# Designing a nanobody against an MbcA/ParS/Xre antitoxin

The target was an MbcA/ParS/Xre antitoxin family protein from Pseudomonadaceae, or possibly one domain of it. The site in question combined parts of its helices with neighbouring loops.

Target sequence: MPESGVAEHLEQVEALAIEVFGSRATALAWLASPNFALDGRTPHSLCTTILGALQVRRLLRSIEYGGVL

Starting nanobody (VHH): QVQLQESGGGLVQAGDSLRLSCAASGRTSGIIESGWFRQAPGKEREFVAGISASGGSIHYADFVKGRFTISRDNVKNTVYLQMNSLKPEDTAVYYCAAESREYVGGELTVPMYWGQGTQVTVSS

Predicted starting complex, target first:
């Protein structure tokens, strides 16, 4: 049985985005915007599953370090 | 501060081909990925194809099924969408989009820029 970890993973993604972008406003705007690395989905939409949230965390780390891409 | 201009849309017959172009100008050095979305009347905008700035990563929506090809010319700052075997279901406004990694006031942002759209109409 999966834990109800989806809300916790979303909170962790939001915290990481705030850390990466340096402001809550920019982080939340990014999370709600379509993203090419996510095939046009928003990062928020992927955070409805644990695997999607992990994918978003990887993307945030890539953005943070300027193109681990 | 990226401007995107689409061209190449038009009215064609089912089975025809079209090539869309998207020229980027302004501060283009921060672009990390570019591509295409489309929106048919009464429908939500949907992803079509994307290509990384290096050209090493390319993605297509499932409905493309090998009919469309995205490419880029980094000298011209232009992204292309070659659309073959067009169907009436492909009728839509096609929007170019570019995702850019930028610093504004020392803060990292990743804005998405959009073109104005180009109409593609495929008649049977």
């Amino acid at each position: 049985m999966p834990e109800s970890g989806v809300a916790e993973h979303l909170e962790q993604v939001e915290a990481l985005a705030i850390e990466v972008f340096g402001s809550r406003a920019t982080a939340l705007a990014w999370l709600a915007s379509p993203n090419f690395a996510l095939d046009g989905r928003t990062p928020h939409s992927l955070c409805t599953t644990i695997l999607g949230a992990l994918q978003v965390r990887r993307l945030l780390r890539s953005i943070e370090y300027g193109g681990v891409l | 501060q990226v401007q995107l201009q689409e061209s190449g849309g038009g009215l064609v017959q089912a089975g025809d081909s079209l090539r869309l172009s998207c020229a980027a100008s302004g501060r283009t050095s921060g672009i990390i990925e570019s591509g295409w979305f489309r929106q048919a009347p009464g429908k939500e905008r949907e992803f079509v194809a994307g290509i990384s700035a290096s050209g090493g990563s390319i993605h297509y929506a499932d409905f493309v099924k090998g009919r469309f090809t995205i490419s880029r010319d980094n000298v011209k700052n232009t992204v292309y969408l070659q659309m073959n075997s067009l169907k009436p279901e492909d009728t839509a406004v096609y929007y170019c989009a570019a995702e850019s990694r930028e610093y504004v006031g020392g803060e990292l942002t990743v804005p998405m820029y959009w073109g104005q759209g180009t109409q593609v109409t495929v008649s049977s």

The target's helices contributed Val20, Phe21, Thr26, Trp30, Ile63 and Glu64 to the site, and its loops contributed Gly22, Pro34, Asn35, Phe36, Asp39, Gly40 and Gly66. Numbering runs sequentially along each chain and follows no antibody scheme.

Every structure and effect on binding described here was computed by a predictive model, not measured. At each step, a script made substitutions in the working design, the best nanobody so far, and the variant was compared with it. The starting nanobody had no reliably predicted position on the target.

## The bases of the CDR loops

Step 1 made G50V in CDR2, and the variant was expected to be a weaker binder. Valine adds a branched side chain and restricts the backbone more than glycine does, but neither version could be placed with confidence, so no contact explained the result.

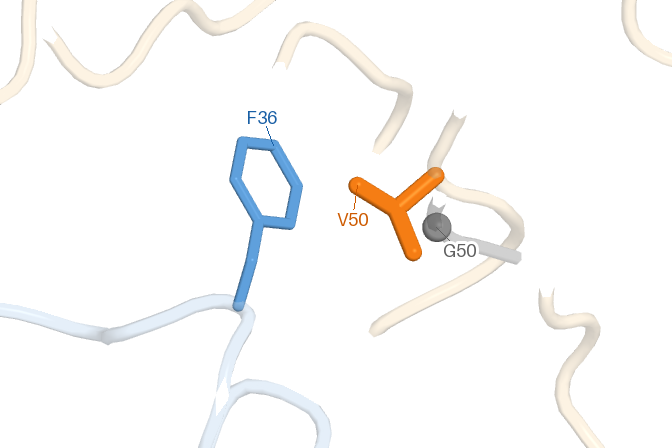
G50V near the target's Phe36, with the old side chain in gray, the new one in orange and the target in blue. The close-ups each come from a single predicted structure, whose polar contacts are dashed; the text counts only contacts that most of the models share.

Step 2, A98I at the start of CDR3, also gave a weaker predicted binder. A methyl group became a larger hydrophobic branch, but the binding position remained uncertain and so did the cause. The starting sequence stayed as the working design.

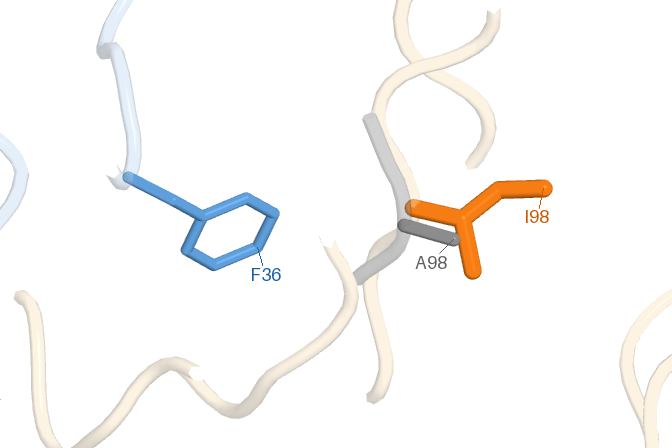
A98I shown with the target's Phe36.

Step 3 paired G30S + E99Q and was expected to yield a stronger binder. The nanobody now took up a defined position, with Gln99 in CDR3 resting against the target's Asn35 and Phe36 and hydrogen bonding to the Phe36 backbone. Ser30 in CDR1 made no consistent contact. Glutamine's neutral amide can donate a hydrogen bond and probably suited this loop better than a charged glutamate, although neither substitution was tested alone. Both were carried forward.

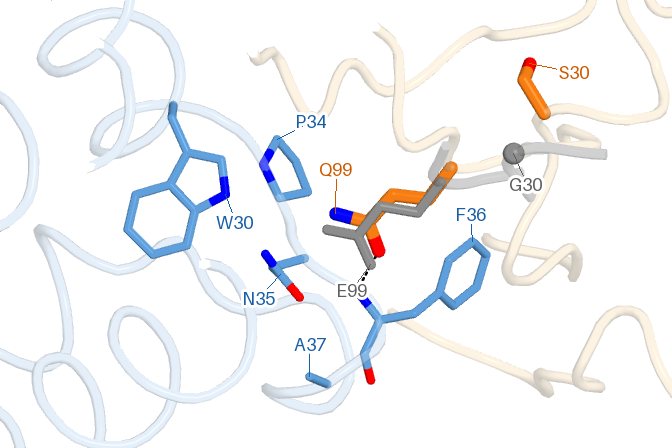
G30S + E99Q with the target's Trp30, Pro34, Asn35, Phe36 and Ala37.

## Along the target's Pro34 to Gly40 loop

With S34M + G35L + Q99S, step 4 was expected to give a much weaker binder. The nanobody's Ser34 and Gly35 in CDR1 had only grazed the target's Phe36, while Gln99 had bonded to its backbone. The variant had no dependable placement. Larger CDR1 side chains may have crowded the ring, or serine may have been too short to replace glutamine.

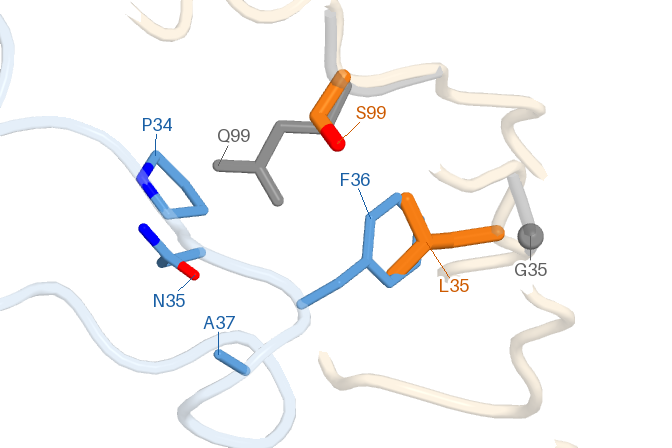
G35L + Q99S laid onto the earlier design's pose, beside the target's Pro34, Asn35, Phe36 and Ala37.

Step 5 tried M112K in CDR3, and predicted binding became far weaker. Met112 had lain against the target's Pro34, Asn35 and Phe36, and with lysine the complex was no longer well defined. The two side chains are similarly long and flexible, so the likely problem was putting a charge against nonpolar proline and phenylalanine rings.

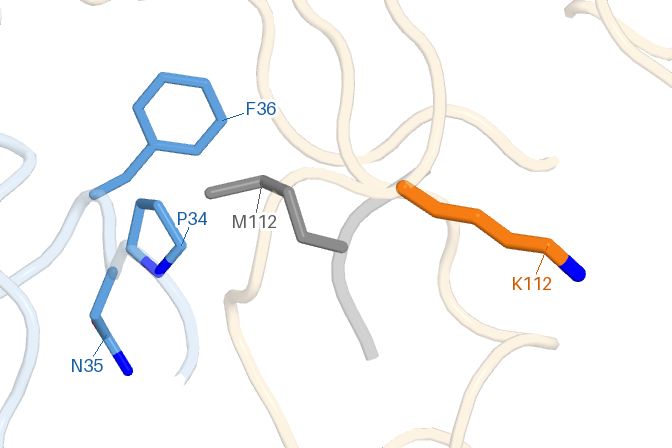
M112K beside the target's Pro34, Asn35 and Phe36.

H59Y, in CDR2, was step 6 and was expected to make a much weaker binder. His59 had hydrogen bonded to the target's Asp39, whereas the tyrosine variant found no reliable position. Tyrosine can also donate a hydrogen bond, but its hydroxyl sits farther out on a larger ring, which may not have fitted the spacing.

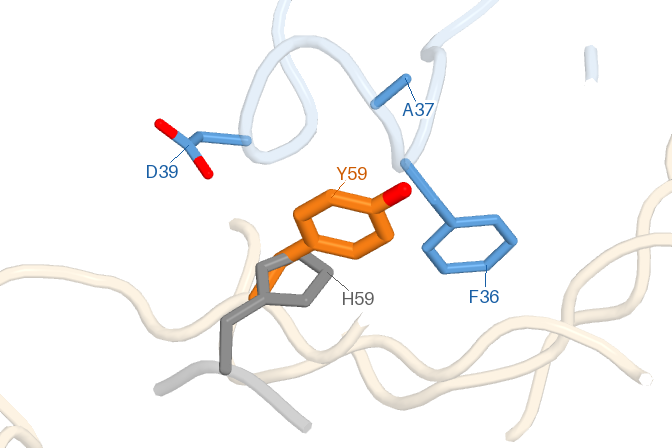
H59Y with the target's Phe36, Ala37 and Asp39.

## CDR3, CDR1 and the aromatic surface

Step 7 combined R101K + E107D + L108R in CDR3, giving a weaker predicted binder. Arg101 had hydrogen bonded to the backbone of the target's Ile63, but lysine made no lasting contact. Glu107 had bonded to the target's Ser23 and Thr26, while the shorter aspartate leaned on Gly22. Position 108 moved from the target's Phe21 to Ile63, and the nanobody's His59 lost its bond to Asp39. The missing hydrogen bonds plausibly contributed, since keeping a charge does not preserve a side chain's reach.

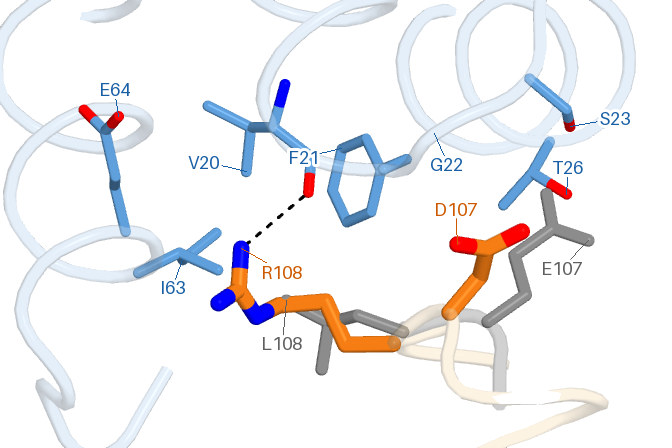
E107D + L108R among the target's Val20, Phe21, Gly22, Ser23, Thr26, Ile63 and Glu64.

Step 8 introduced E33D + Y103R + T109S, and the result was expected to be a stronger binder. Asp33 in CDR1 met the target's Phe36 as glutamate had. In CDR3, position 103 still had no regular partner, and Ser109 brushed the target's Phe21 and Thr26 as threonine had. Elsewhere, the nanobody's Leu108 gained packing against the target's Ile63. CDR3 may have settled more closely, but the contacts did not single out a substitution. All three entered the working design.

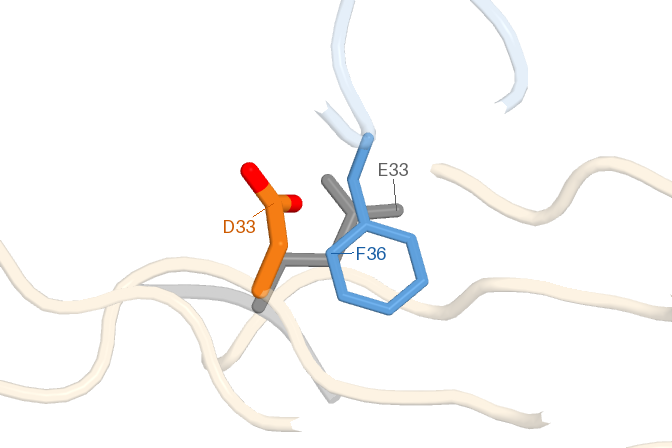
E33D next to the target's Phe36.

For step 9, Q99Y + V110M, the prediction was a much weaker binder. Tyr99 stayed against the target's Asn35 and Phe36, but exchanged the Phe36 backbone hydrogen bond for bonds to Trp30 and Asn35. Met110 covered the target's Phe21, Trp30 and Ile63, just as valine had. The nanobody's Glu107 gained a bond to the target's Ser23, while Leu108 came away from Ile63. The larger residues may have displaced CDR3 at a cost the new bonds could not repay.

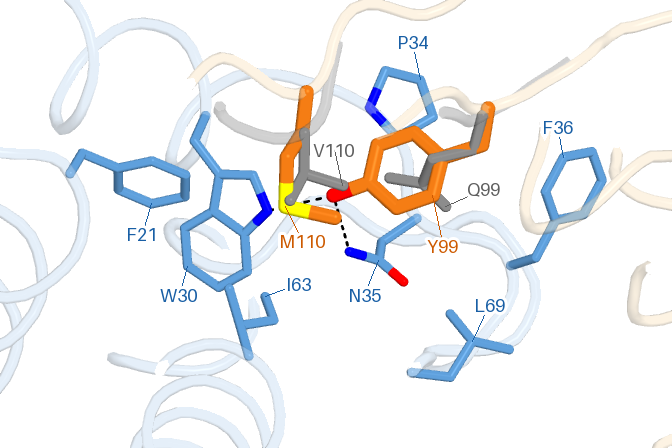
Q99Y + V110M with target residues including Phe21, Trp30, Asn35, Phe36 and Ile63.

Step 10, R101G + L108G, was expected to leave a far weaker binder. Gone were the side chain that bonded to the backbone of the target's Ile63 and the one that spanned its Phe21 and Ile63, and the nanobody's placement became uncertain. Glycines also make a loop more flexible, which could have added to the loss.

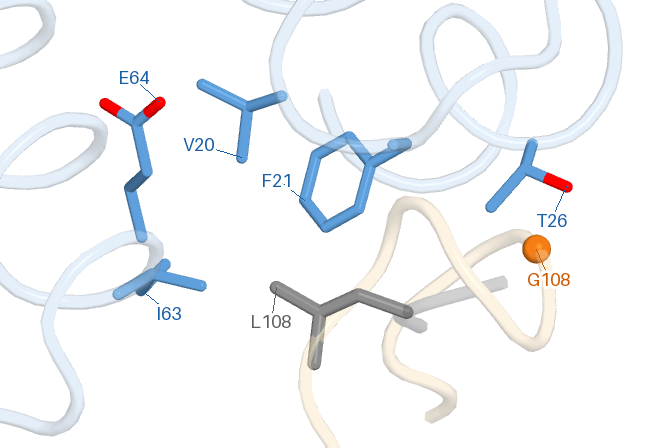
L108G laid onto the earlier design's pose, with the target's Val20, Phe21, Thr26, Ile63 and Glu64.

The single substitution A97L, in step 11, produced a much weaker predicted binder. Ala97, at the base of CDR3, already touched the target's Phe36, and with leucine no convincing complex formed. Where a methyl group was enough to reach the ring, there was probably little room for more.

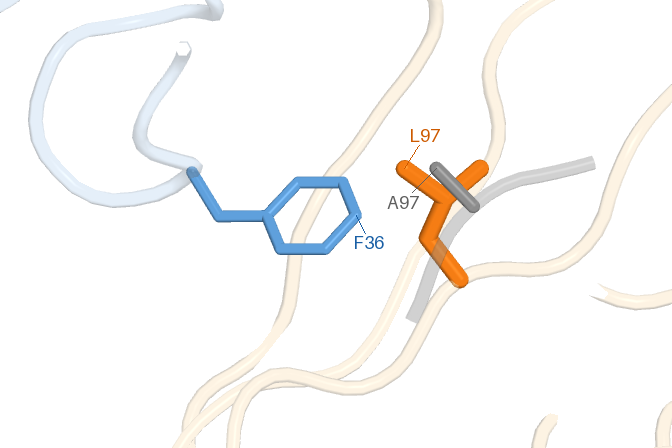
A97L beside the target's Phe36.

Step 12 made S34T + L108R, and the variant was expected to bind about as well as the working design. Thr34 skimmed the target's Phe36, like serine before it. Leu108 had covered the target's Phe21 and Ile63, whereas arginine lay along Val20, Phe21 and Glu64 and hydrogen bonded to the backbones of Val20 and Glu64. Meanwhile, the nanobody's Arg101 lost its bond to the target's Ile63. Gains and losses may have cancelled, and neither substitution was kept.

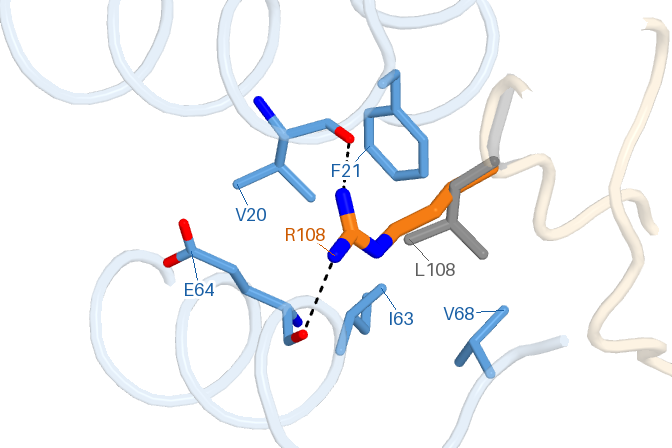
L108R with the target's Val20, Phe21, Ile63, Glu64 and Val68.

## Around the target's Gly22

Q99I + E107S followed in step 13, with much weaker predicted binding. Ile99 still sat against the target's Asn35 and Phe36, but the backbone hydrogen bond was gone. Glu107 had lightly touched the target's Phe21, Gly22, Ser23 and Thr26, and serine kept no regular contact. The nanobody's His59 picked up the target's Ala37, while its framework Phe37 left the target's Gly40. The result suggested that packing alone was insufficient at position 99, though the serine may have shared responsibility.

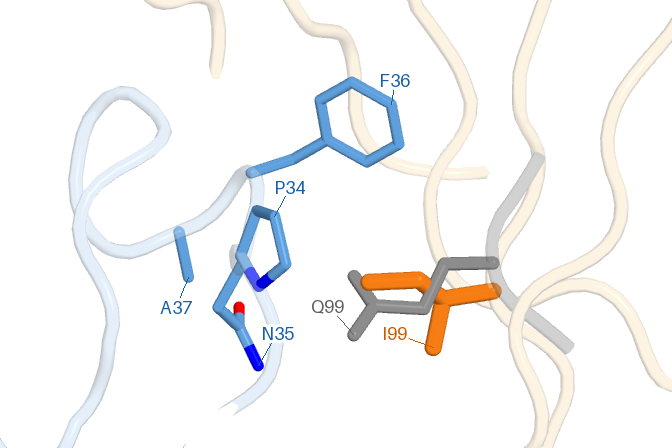
Q99I against the target's Pro34, Asn35, Phe36 and Ala37.

Step 14 reversed a charge with E107K, which was expected to make a stronger binder. In place of glutamate's glancing contacts, lysine rested on the target's Gly22 and hydrogen bonded to its backbone. An exposed backbone carbonyl can accept a bond from lysine's amino group but not from a carboxylate, which probably explained the gain. Lys107 joined the working design.

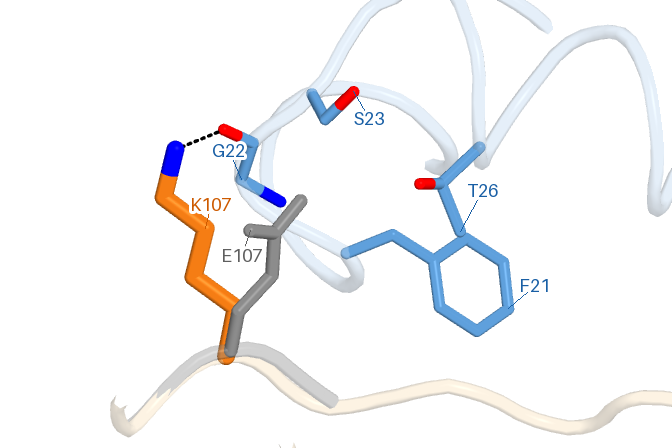
E107K near the target's Phe21, Gly22, Ser23 and Thr26.

## Across the Phe36 and Phe21 patches

Step 15 brought in S34N + G50S + M112Q, and a much weaker binder was predicted. The nanobody's Ser34 and Gly50 had been at the fringe of the target's Phe36, with Met112 against Pro34 and Phe36. The variant could not be positioned reliably. As in step 5, a polar group at position 112 may have suited those rings poorly, although the other substitutions could also have interfered.

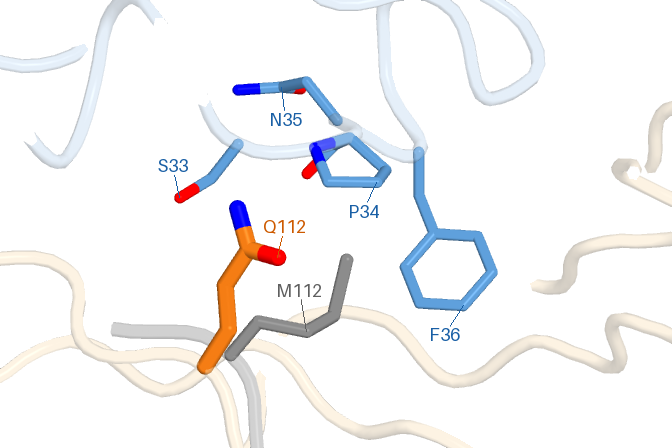
M112Q laid onto the earlier design's pose, beside the target's Ser33, Pro34, Asn35 and Phe36.

After G50Y + V110I + M112F in step 16, the nanobody was expected to be a weaker binder. Tyr50 pressed on the target's Phe36, Ile110 added the target's Leu69 to valine's partners, and Phe112 kept methionine's contacts with Pro34 and Phe36. The nanobody's Ile32 also reached Leu69, but its Ala97 lost touch with Phe36. The added bulk may have widened the contact while spoiling the close fit around that ring.

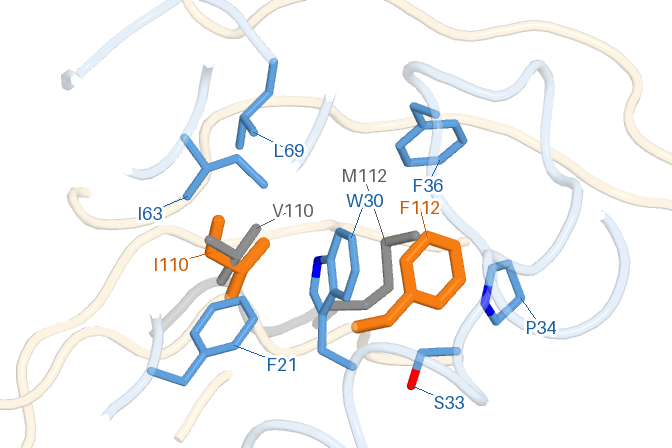
V110I + M112F with target residues including Phe21, Trp30, Pro34, Phe36, Ile63 and Leu69.

Step 17 tried D33N + L108I + S109T and gave a far weaker predicted binder. Asn33 remained on the target's Phe36, and Thr109 still grazed its Phe21 and Thr26. Ile108, however, only brushed the target's Val20, Phe21 and Ile63. Although the nanobody's Ile32 gained the target's Leu69, Gln99 came off the target's Asn35, and both Gln99 and Lys107 lost their hydrogen bonds to the target backbone. Isoleucine and threonine branch close to the main chain, so together they may have reshaped CDR3.

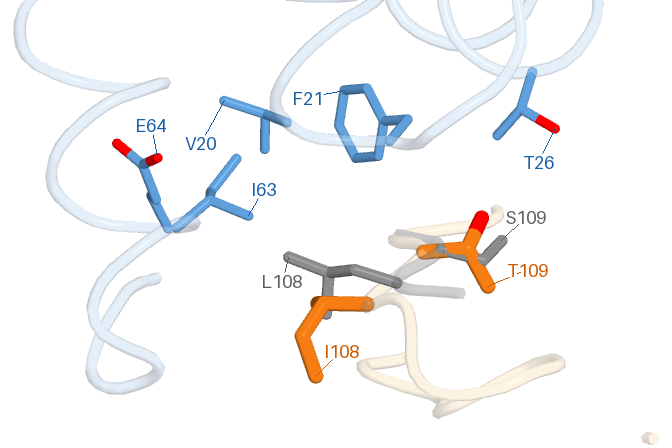
L108I + S109T beside the target's Val20, Phe21, Thr26, Ile63 and Glu64.

In step 18, K107T + M112F was expected to result in a much weaker binder. Thr107 gave up lysine's hold on the target's Gly22 and scarcely reached Phe21. Phe112 again kept the contacts with the target's Pro34 and Phe36. That pointed toward the shortened residue 107, but a cost from the rigid phenylalanine could not be excluded.

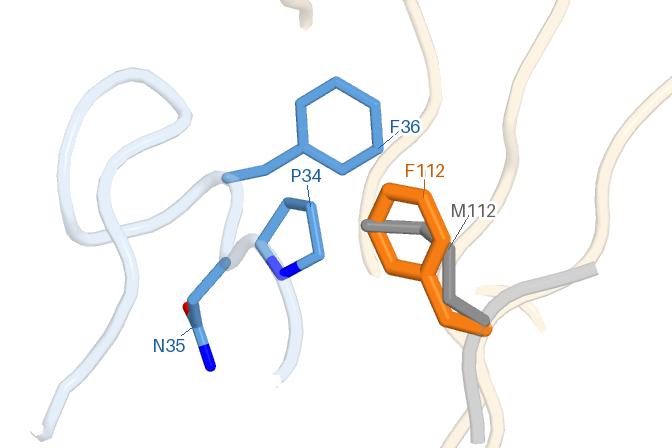
M112F against the target's Pro34, Asn35 and Phe36.

Step 19 made K107V + S109E, and predicted binding was much weaker. Valine, whose side chain cannot hydrogen bond, traded the target's Gly22 for faint contacts with Phe21, Ser23 and Thr26. Glu109 sat more firmly on the target's Thr26 than serine had, while the nanobody's framework Trp114 lost the target's Pro34. Losing lysine's backbone bond was again a plausible cause, and the working design stayed unchanged.

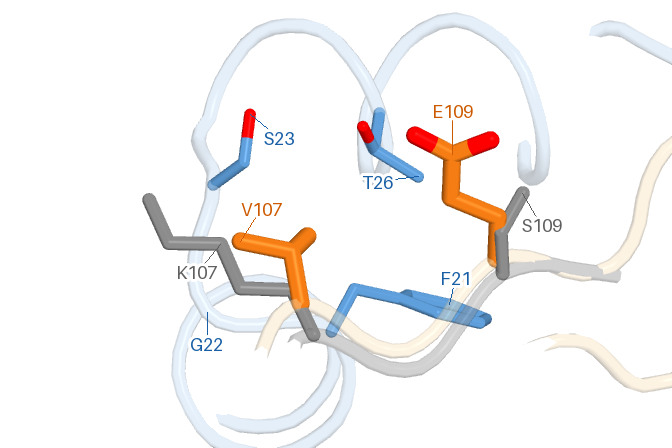
K107V + S109E with the target's Phe21, Gly22, Ser23 and Thr26.

## The whole interface

The best design overall was the one from step 14, carrying G30S + E33D + E99Q + Y103R + E107K + T109S. It was expected to be a much stronger binder than the starting nanobody, and its interface was predicted with moderate confidence.

Final nanobody: QVQLQESGGGLVQAGDSLRLSCAASGRTSSIIDSGWFRQAPGKEREFVAGISASGGSIHYADFVKGRFTISRDNVKNTVYLQMNSLKPEDTAVYYCAAQSRERVGGKLSVPMYWGQGTQVTVSS

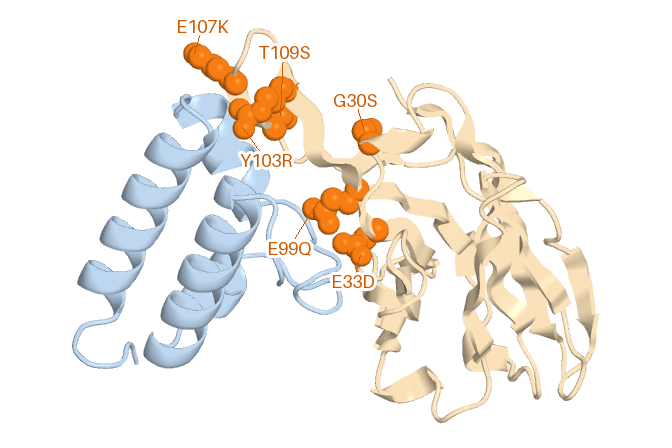
The final complex, with the target in pale blue, the nanobody in pale orange and side chains that differ from the start as orange spheres.

The predictions favored a close fit around the target's Phe36, supplied by the nanobody's Asp33, Phe37, Phe47, Ala97, Gln99 and Met112. Framework residues extended this contact, with Phe37 and Trp114 on the target's Pro34 and Phe47 on its Asp39 and Gly40. Position 97 did best with a small side chain, and position 112 with flexible, nonpolar methionine. On the target's helices, the nanobody's Leu108 and Val110 covered the hydrophobic patch of Phe21, Trp30 and Ile63, although arginine at 108 was tolerated in one combination.

They also favored long hydrogen bond donors that reached the target's backbone: Gln99 to Phe36, Arg101 to Ile63 and Lys107 to Gly22. Of these, only the benefit of Lys107 was isolated by a single substitution.

The clearest things to avoid, according to the predictions, were bulk at nanobody position 97, a positive charge at 112 and tyrosine at 59. Combined substitutions also argued against shortening the donors, crowding the target's Phe36 and placing branches near the backbone at both 108 and 109. Extra contacts brought no predicted gain when they came at the expense of the existing packing and backbone bonds.